An arginine projected from a strand of the target, a FeoA-like domain-containing protein of ferrous iron transport from Bacillota, and a 77-residue minibinder lay against it. Nothing here was measured: all structures and effects on binding were computed.

Target sequence: MPLALAASGDRRIVKSYYGSEEMKRHLESLGFVKGQEVEVLGENASGMTLIIRGTRIALNRSLAQKIMVE

Starting binder: MKKFSKKEKKLIKKLESLSDEEAGKYLFLHGAEEVEPEDEKHILKIFAAFDKYKEIYGDEKIAGKYARKEIEKLKNQ

Backbone model:
């Protein structure tokens, strides 16, 4: 499912993501790699806040739609 | 009155150094940032401005313009 559909408090596993190689490299630098657990701290119309490897990440809604989780 | 963290200042300086088109392209590719709790609302407002105007106009340059305008609003609050 797209990460954008995850609710606050969800813990999901990164499955894949769509985008250019530059976008993928940026996401990987933040910890969005296949098999990585992400915890959704909050979401709203503006975007999402996550925890990845203990790091707080702000994520815009457009990009959250391109990240697939399970 | 308003205090920007080191990380938020870095992002702001980056976006201010770019043209509207460059800023739009940057935010399209880099719509995720490591943030401090005190910066979260500001960063999400910048992202929201980008996403809103990208949706309305379908144009990264226009979206970048309005994302940079949101920065000016936050600096003046």
């Amino acid at each position: 499912m797209p990460l954008a559909l995850a609710a606050s408090g969800d813990r999901r596993i990164v499955k894949s993501y769509y985008g250019s190689e530059e976008m993928k490299r940026h996401l990987e630098s933040l910890g969005f790699v296949k098999g990585q657990e992400v915890e959704v701290l909050g979401e709203n119309a503006s975007g999402m806040t996550l925890i990845i490897r203990g790091t707080r990440i702000a994520l815009n809604r457009s990009l959250a739609q391109k990240i697939m989780v399970e | 009155m308003k205090k920007f963290s080191k990380k938020e200042k870095k992002l702001i300086k980056k976006l201010e150094s770019l043209s509207d088109e460059e800023a739009g392209k940057y935010l399209f590719l880099h719509g995720a940032e490591e943030v401090e709790p005190e910066d979260e609302k500001h960063i999400l407002k910048i992202f929201a401005a980008f996403d809103k105007y990208k949706e309305i106009y379908g144009d990264e340059k226009i979206a970048g313009k309005y994302a940079r305008k949101e920065i000016e609003k936050l600096k003046n609050q």

Binder residues 31, 33 and 35 paired backbone to backbone with the target's Asn60, Ala58 and Arg56. That arginine also formed a salt bridge with binder Glu40. The binder's third helix lay across this strand, while its second met the target's Glu22 and Met23.

## Round 1: positions 32 and 51

Editing the binder's alanine 32 to proline and aspartate 51 to lysine was flagged for a large predicted loss of affinity. Ala32 had hydrogen-bonded through its backbone to target His26, and Asp51 to the backbone of target Arg61. The variant could not be placed reliably. Proline may have distorted the strand, but the charge reversal could also have been responsible.

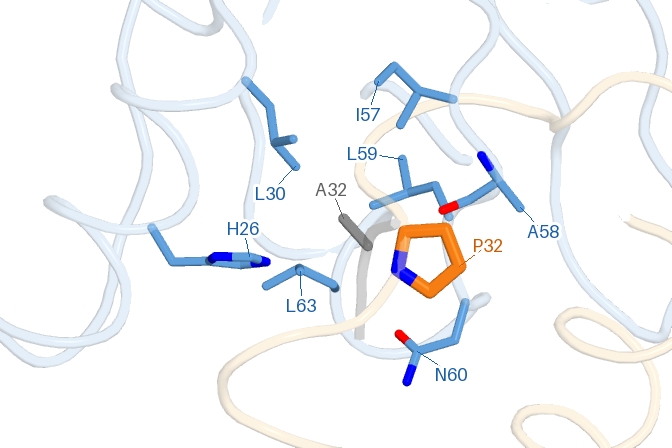
Alanine 32 to proline, overlaid on the earlier pose near target His26 and Asn60, with the old side chain gray, the new orange and the target's residues blue. These views use one predicted model apiece and draw its polar contacts as dashes; only those that persist from model to model count as bonds in the text.

## Round 2: positions 13 and 33

The model suggested that lysine 13 to asparagine with glutamate 33 to leucine left affinity higher than before. Position 13 made no lasting contact, position 33 kept its backbone bond to target Ala58, and binder Leu27 gained one to target Asn60. Leucine may have better suited the nearby target Leu30, though neither edit was isolated. Both entered the template, the best design so far.

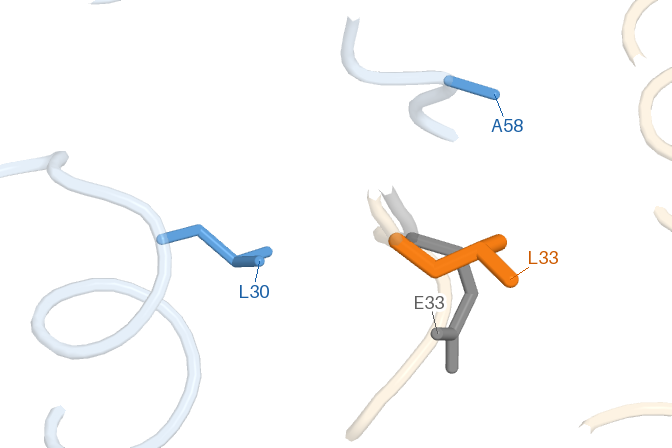
Glutamate 33 to leucine, beside target Leu30 and Ala58.

## Round 3: position 29

Predicted affinity after leucine 29 to phenylalanine stayed near the template's. The ring exchanged target Glu22 and Met23 for Ser20, and binder Phe28 lost Met23 too. Added bulk apparently just redistributed the packing.

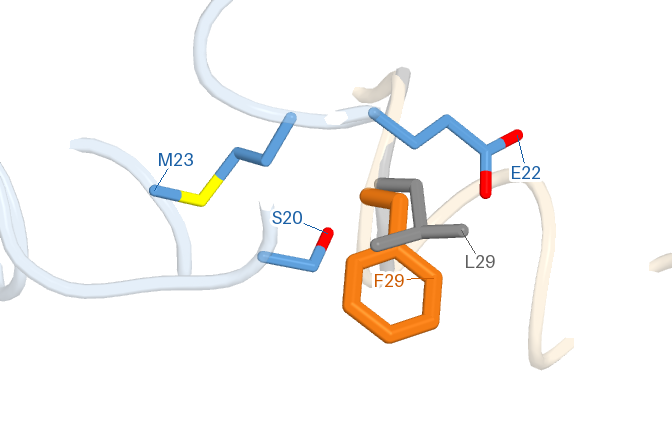
Leucine 29 to phenylalanine, with target Ser20, Glu22 and Met23.

## Round 4: position 48

Following alanine 48 to histidine, the modelled complex was about equally stable. Histidine rested on target Ser46 as alanine had, adding a hydrogen bond that perhaps only replaced one to water.

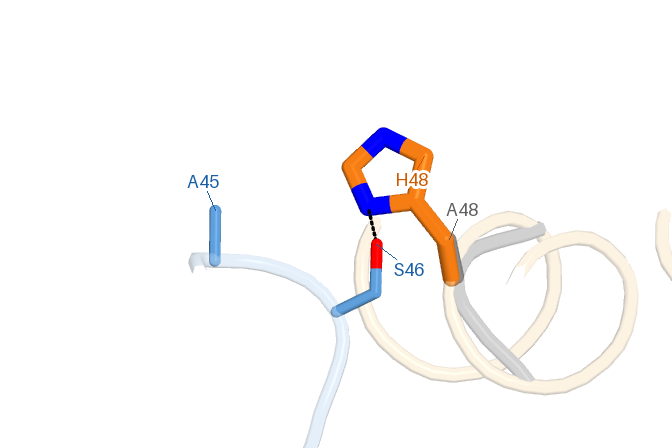
Alanine 48 to histidine, near target Ala45 and Ser46.

## Round 5: positions 40, 47 and 48

Glutamate 40 to glutamine, phenylalanine 47 to tyrosine and alanine 48 to histidine together registered as roughly neutral for predicted affinity. Gln40 hydrogen-bonded to target Arg56 but gave up the salt bridge and target Thr49. Tyr47 kept the ring's contacts, and His48 reached target Ala45. Gains and losses may have cancelled.

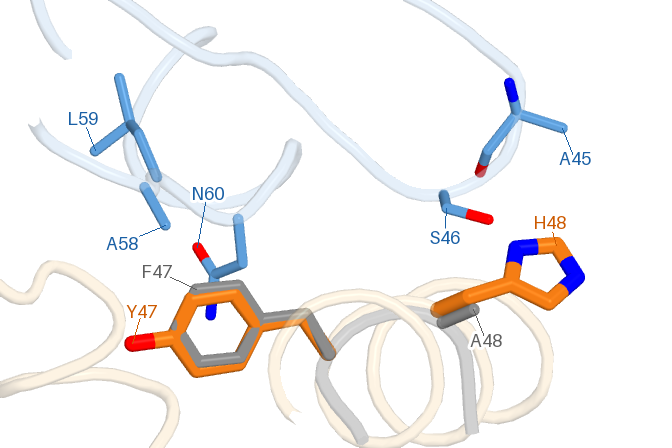
Phenylalanine 47 to tyrosine and alanine 48 to histidine, with target Ala45, Ser46 and Asn60.

## Round 6: position 51

According to the model, aspartate 51 to proline left affinity far lower. Proline touched target Ser62 but lost the hydrogen bond to the backbone of target Arg61. Lacking an amide hydrogen, it probably also disturbed the binder's third helix.

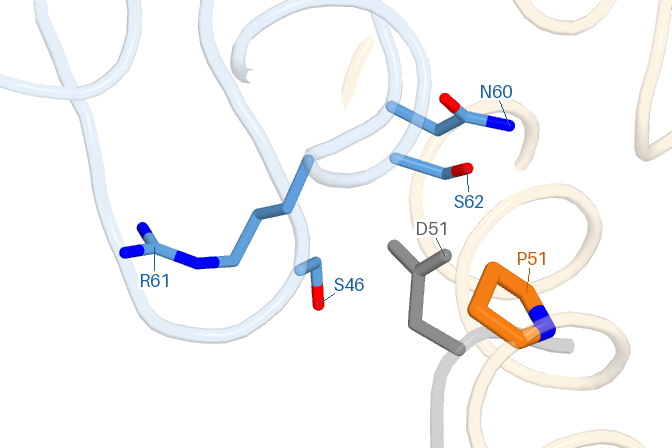
Aspartate 51 to proline, facing target Asn60, Arg61 and Ser62.

## Round 7: position 35

Computed affinity after valine 35 to tyrosine was maintained. The ring added target Thr49 and Ile57 to valine's partners, and binder Glu36 gained a salt bridge to target Arg56. Lost packing on target Met23 and a lost hydrogen bond from binder Glu40 may have offset this.

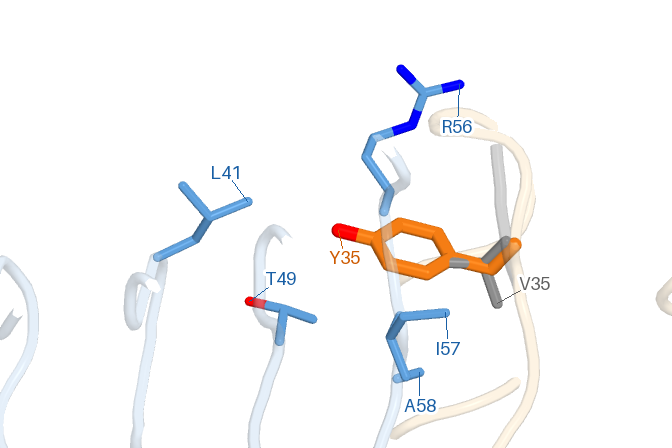
Valine 35 to tyrosine, among target Thr49, Arg56 and Ile57.

## Round 8: position 47

Following phenylalanine 47 to tyrosine alone, the complex was predicted to be more stable, and the edit joined the template. Both rings lay on target Ala58, Leu59 and Asn60. A hydroxyl may suit this partly polar surface, but the contacts gave no clear explanation.

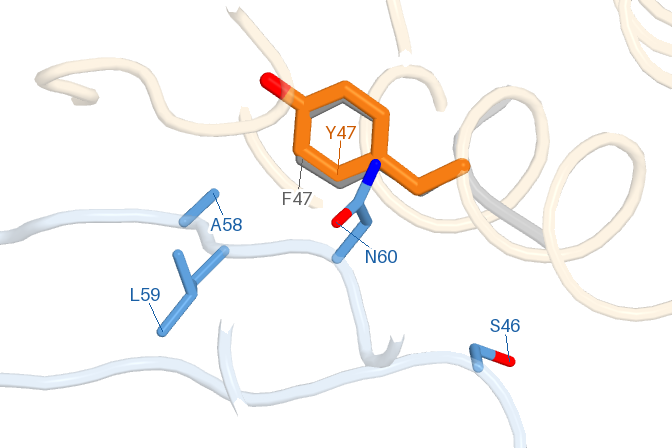
Phenylalanine 47 to tyrosine, over target Ala58, Leu59 and Asn60.

## Round 9: position 35

Valine 35 to isoleucine was flagged as making little difference to predicted affinity. The extra carbon brought contact with target Ile57. The backbone bond to target Arg56 persisted, as it had with tyrosine, and seemed to matter more than side-chain size.

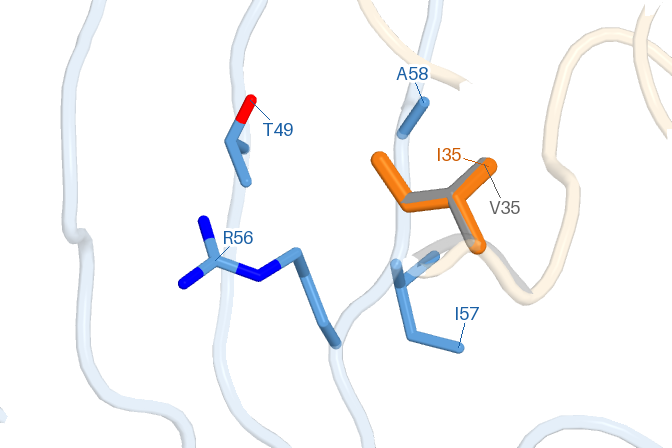
Valine 35 to isoleucine, beside target Arg56, Ile57 and Ala58.

## Round 10: position 47

The model indicated that tyrosine 47 to threonine lowered affinity. Where the ring had covered target Ala58 through Asn60, threonine only grazed Asn60, and binder His30 lost its hydrogen bond to target Glu22. The short side chain presumably left the patch underfilled.

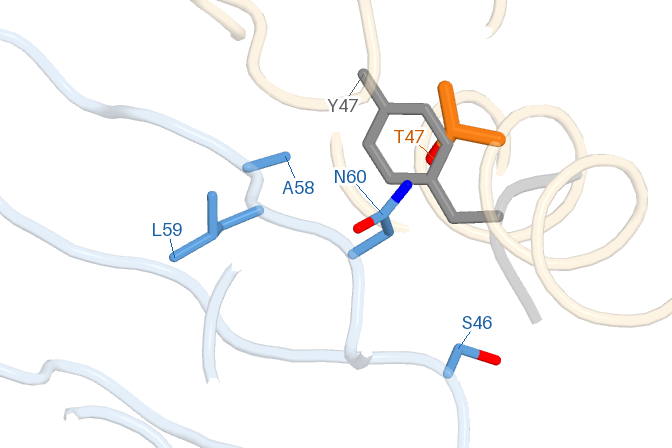
Tyrosine 47 to threonine, with target Ala58, Leu59 and Asn60.

## Round 11: positions 44 and 47

Expected affinity after leucine 44 to valine and tyrosine 47 to serine fell far below the template's. No dependable bound arrangement emerged. Leu44 had only brushed the target, so the missing ring was the likelier cause, although the edits were not separated.

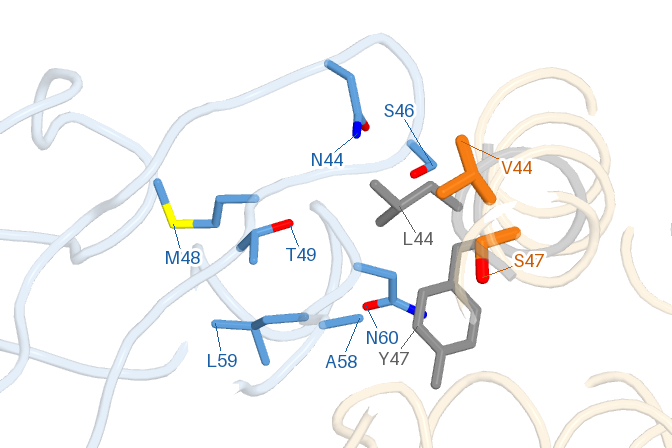
Leucine 44 to valine and tyrosine 47 to serine, near target Thr49, Ala58 and Asn60.

## Round 12: positions 33, 47 and 48

Following leucine 33 to methionine, tyrosine 47 to phenylalanine and alanine 48 to serine, the computed complex was about as stable as before. Backbone pairing and ring packing survived, and Ser48 hydrogen-bonded to target Ser46. The accompanying edits may have compensated for losing tyrosine's hydroxyl.

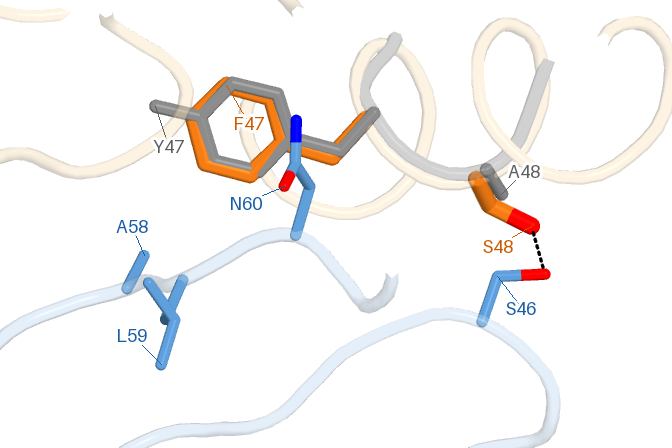
Tyrosine 47 to phenylalanine and alanine 48 to serine, with target Ser46, Ala58 and Asn60.

## Round 13: position 48

Alanine 48 to glycine registered no clear change in predicted affinity. Either residue merely skimmed target Ser46, suggesting that the methyl group contributed little.

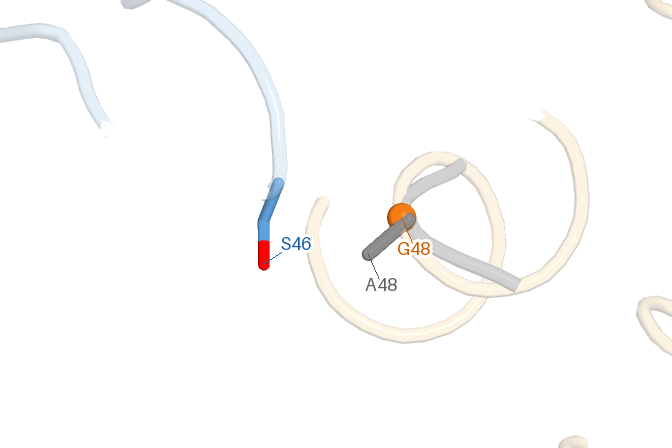
Alanine 48 to glycine, next to target Ser46.

## Round 14: positions 11, 29 and 50

The model suggested that leucine 11 to phenylalanine, leucine 29 to aspartate and phenylalanine 50 to tyrosine together raised affinity, and all entered the template. Asp29 stayed against target Met23, added packing on Glu22 and hydrogen-bonded to Ser20. Phe11 had no persistent target contact, and Tyr50 scarcely met target Asn60. The new bond was a plausible but unproven source of the gain.

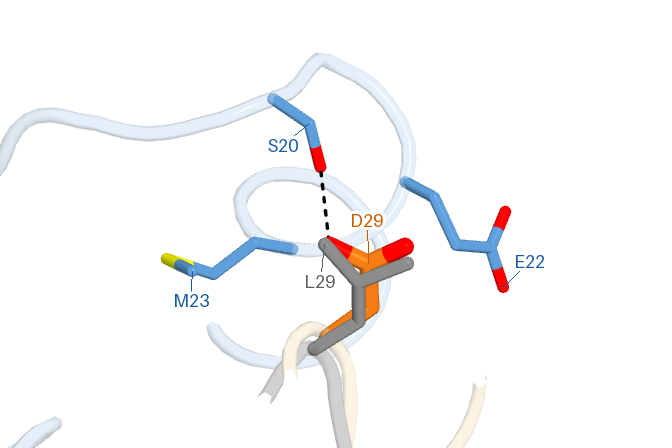
Leucine 29 to aspartate, with target Ser20, Glu22 and Met23.

## Round 15: positions 33 and 40

Predicted affinity after leucine 33 to isoleucine and glutamate 40 to leucine decreased. Ile33 kept the backbone bond to target Ala58. Leu40 still touched target Thr49, but could neither hydrogen-bond to it nor pair with target Arg56, which probably accounted for the decline.

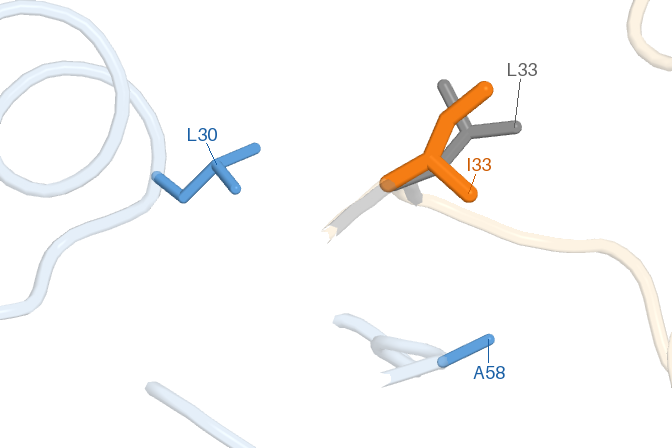
Leucine 33 to isoleucine, beside target Leu30 and Ala58.

## Round 16: position 36

Following glutamate 36 to valine, the complex was predicted to be far less stable, and its geometry became uncertain. Glu36 had only grazed target Arg56, so direct contacts did not explain this. Its charge or its influence on the binder's loop may have mattered.

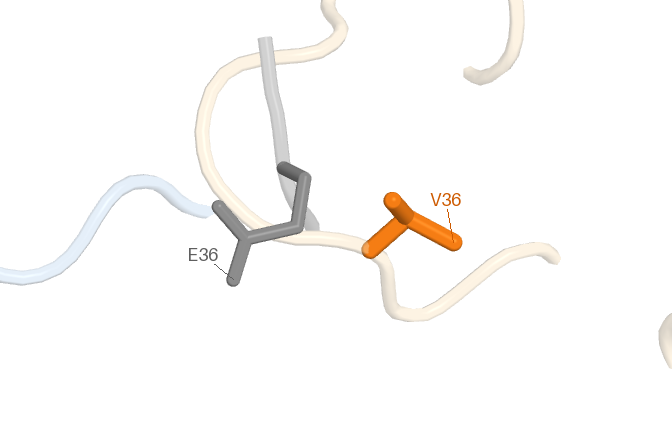
Glutamate 36 to valine, overlaid on the earlier pose, with no target residue close enough to draw.

## Round 17: positions 29 and 44

Aspartate 29 to leucine with leucine 44 to isoleucine was flagged for a steep fall in predicted affinity. The hydrogen bond to target Ser20 disappeared, as did that from binder His30 to target Glu22. Ile44 kept target Gly47 but traded Ala58 for Ser46. Either edit could have contributed.

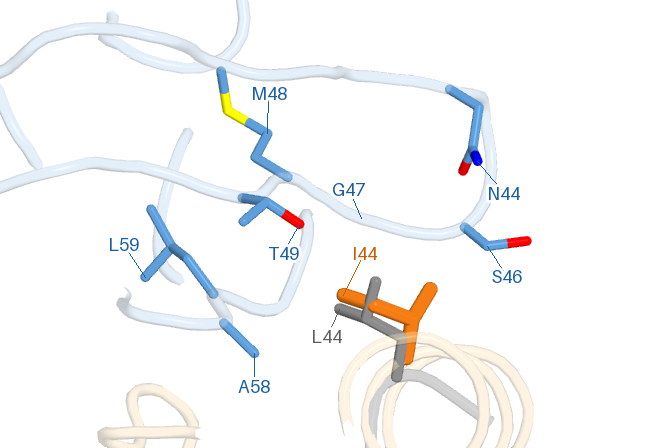
Leucine 44 to isoleucine, among target Ser46, Gly47 and Ala58.

## Round 18: position 40

In the model, glutamate 40 to aspartate left affinity lower than before. Aspartate retained the salt bridge to target Arg56 and the hydrogen bond to target Thr49, but no longer packed against the threonine, and packing shifted elsewhere. Reach apparently mattered as well as charge.

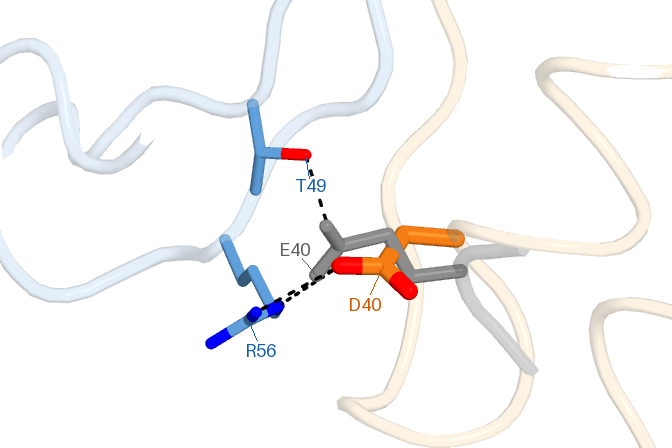
Glutamate 40 to aspartate, facing target Thr49 and Arg56.

## What the predictions favored

The best design was the template from round 14, predicted to bind far better than the start. It carried Phe11, Asn13, Asp29, Leu33, Tyr47 and Tyr50.

Final binder: MKKFSKKEKKFINKLESLSDEEAGKYLFDHGALEVEPEDEKHILKIYAAYDKYKEIYGDEKIAGKYARKEIEKLKNQ

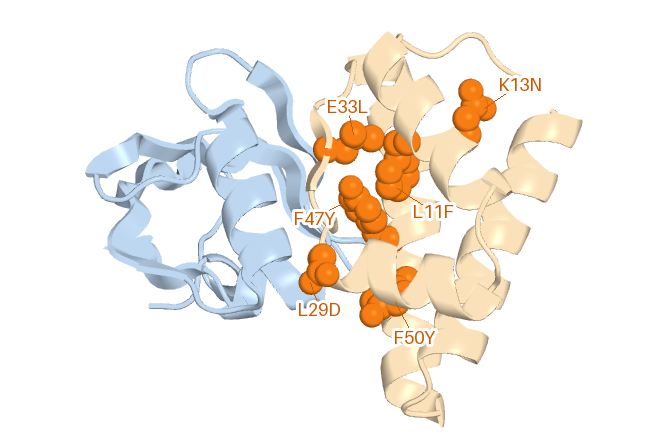
The final complex, with the target pale blue, the binder pale orange and side chains that differ from the start as orange spheres.

The predictions favored a binder that paired its backbone at positions 31, 33 and 35 with the target's Asn60, Ala58 and Arg56. They called for an aromatic ring at binder position 47, preferably tyrosine, over target Ala58 to Asn60, and a glutamate at 40 to reach target Thr49 and Arg56. Aspartates at binder positions 29 and 51 supplied hydrogen bonds at the margins, although support for Asp29, like that for Leu33 and Leu44, came only from combined edits.

Binder positions 35 and 48 tolerated substitution without predicted benefit. The changes to avoid were a small side chain at 47, a shorter or nonpolar one at 40, valine in place of Glu36, and proline at 51 or, less certainly, at 32.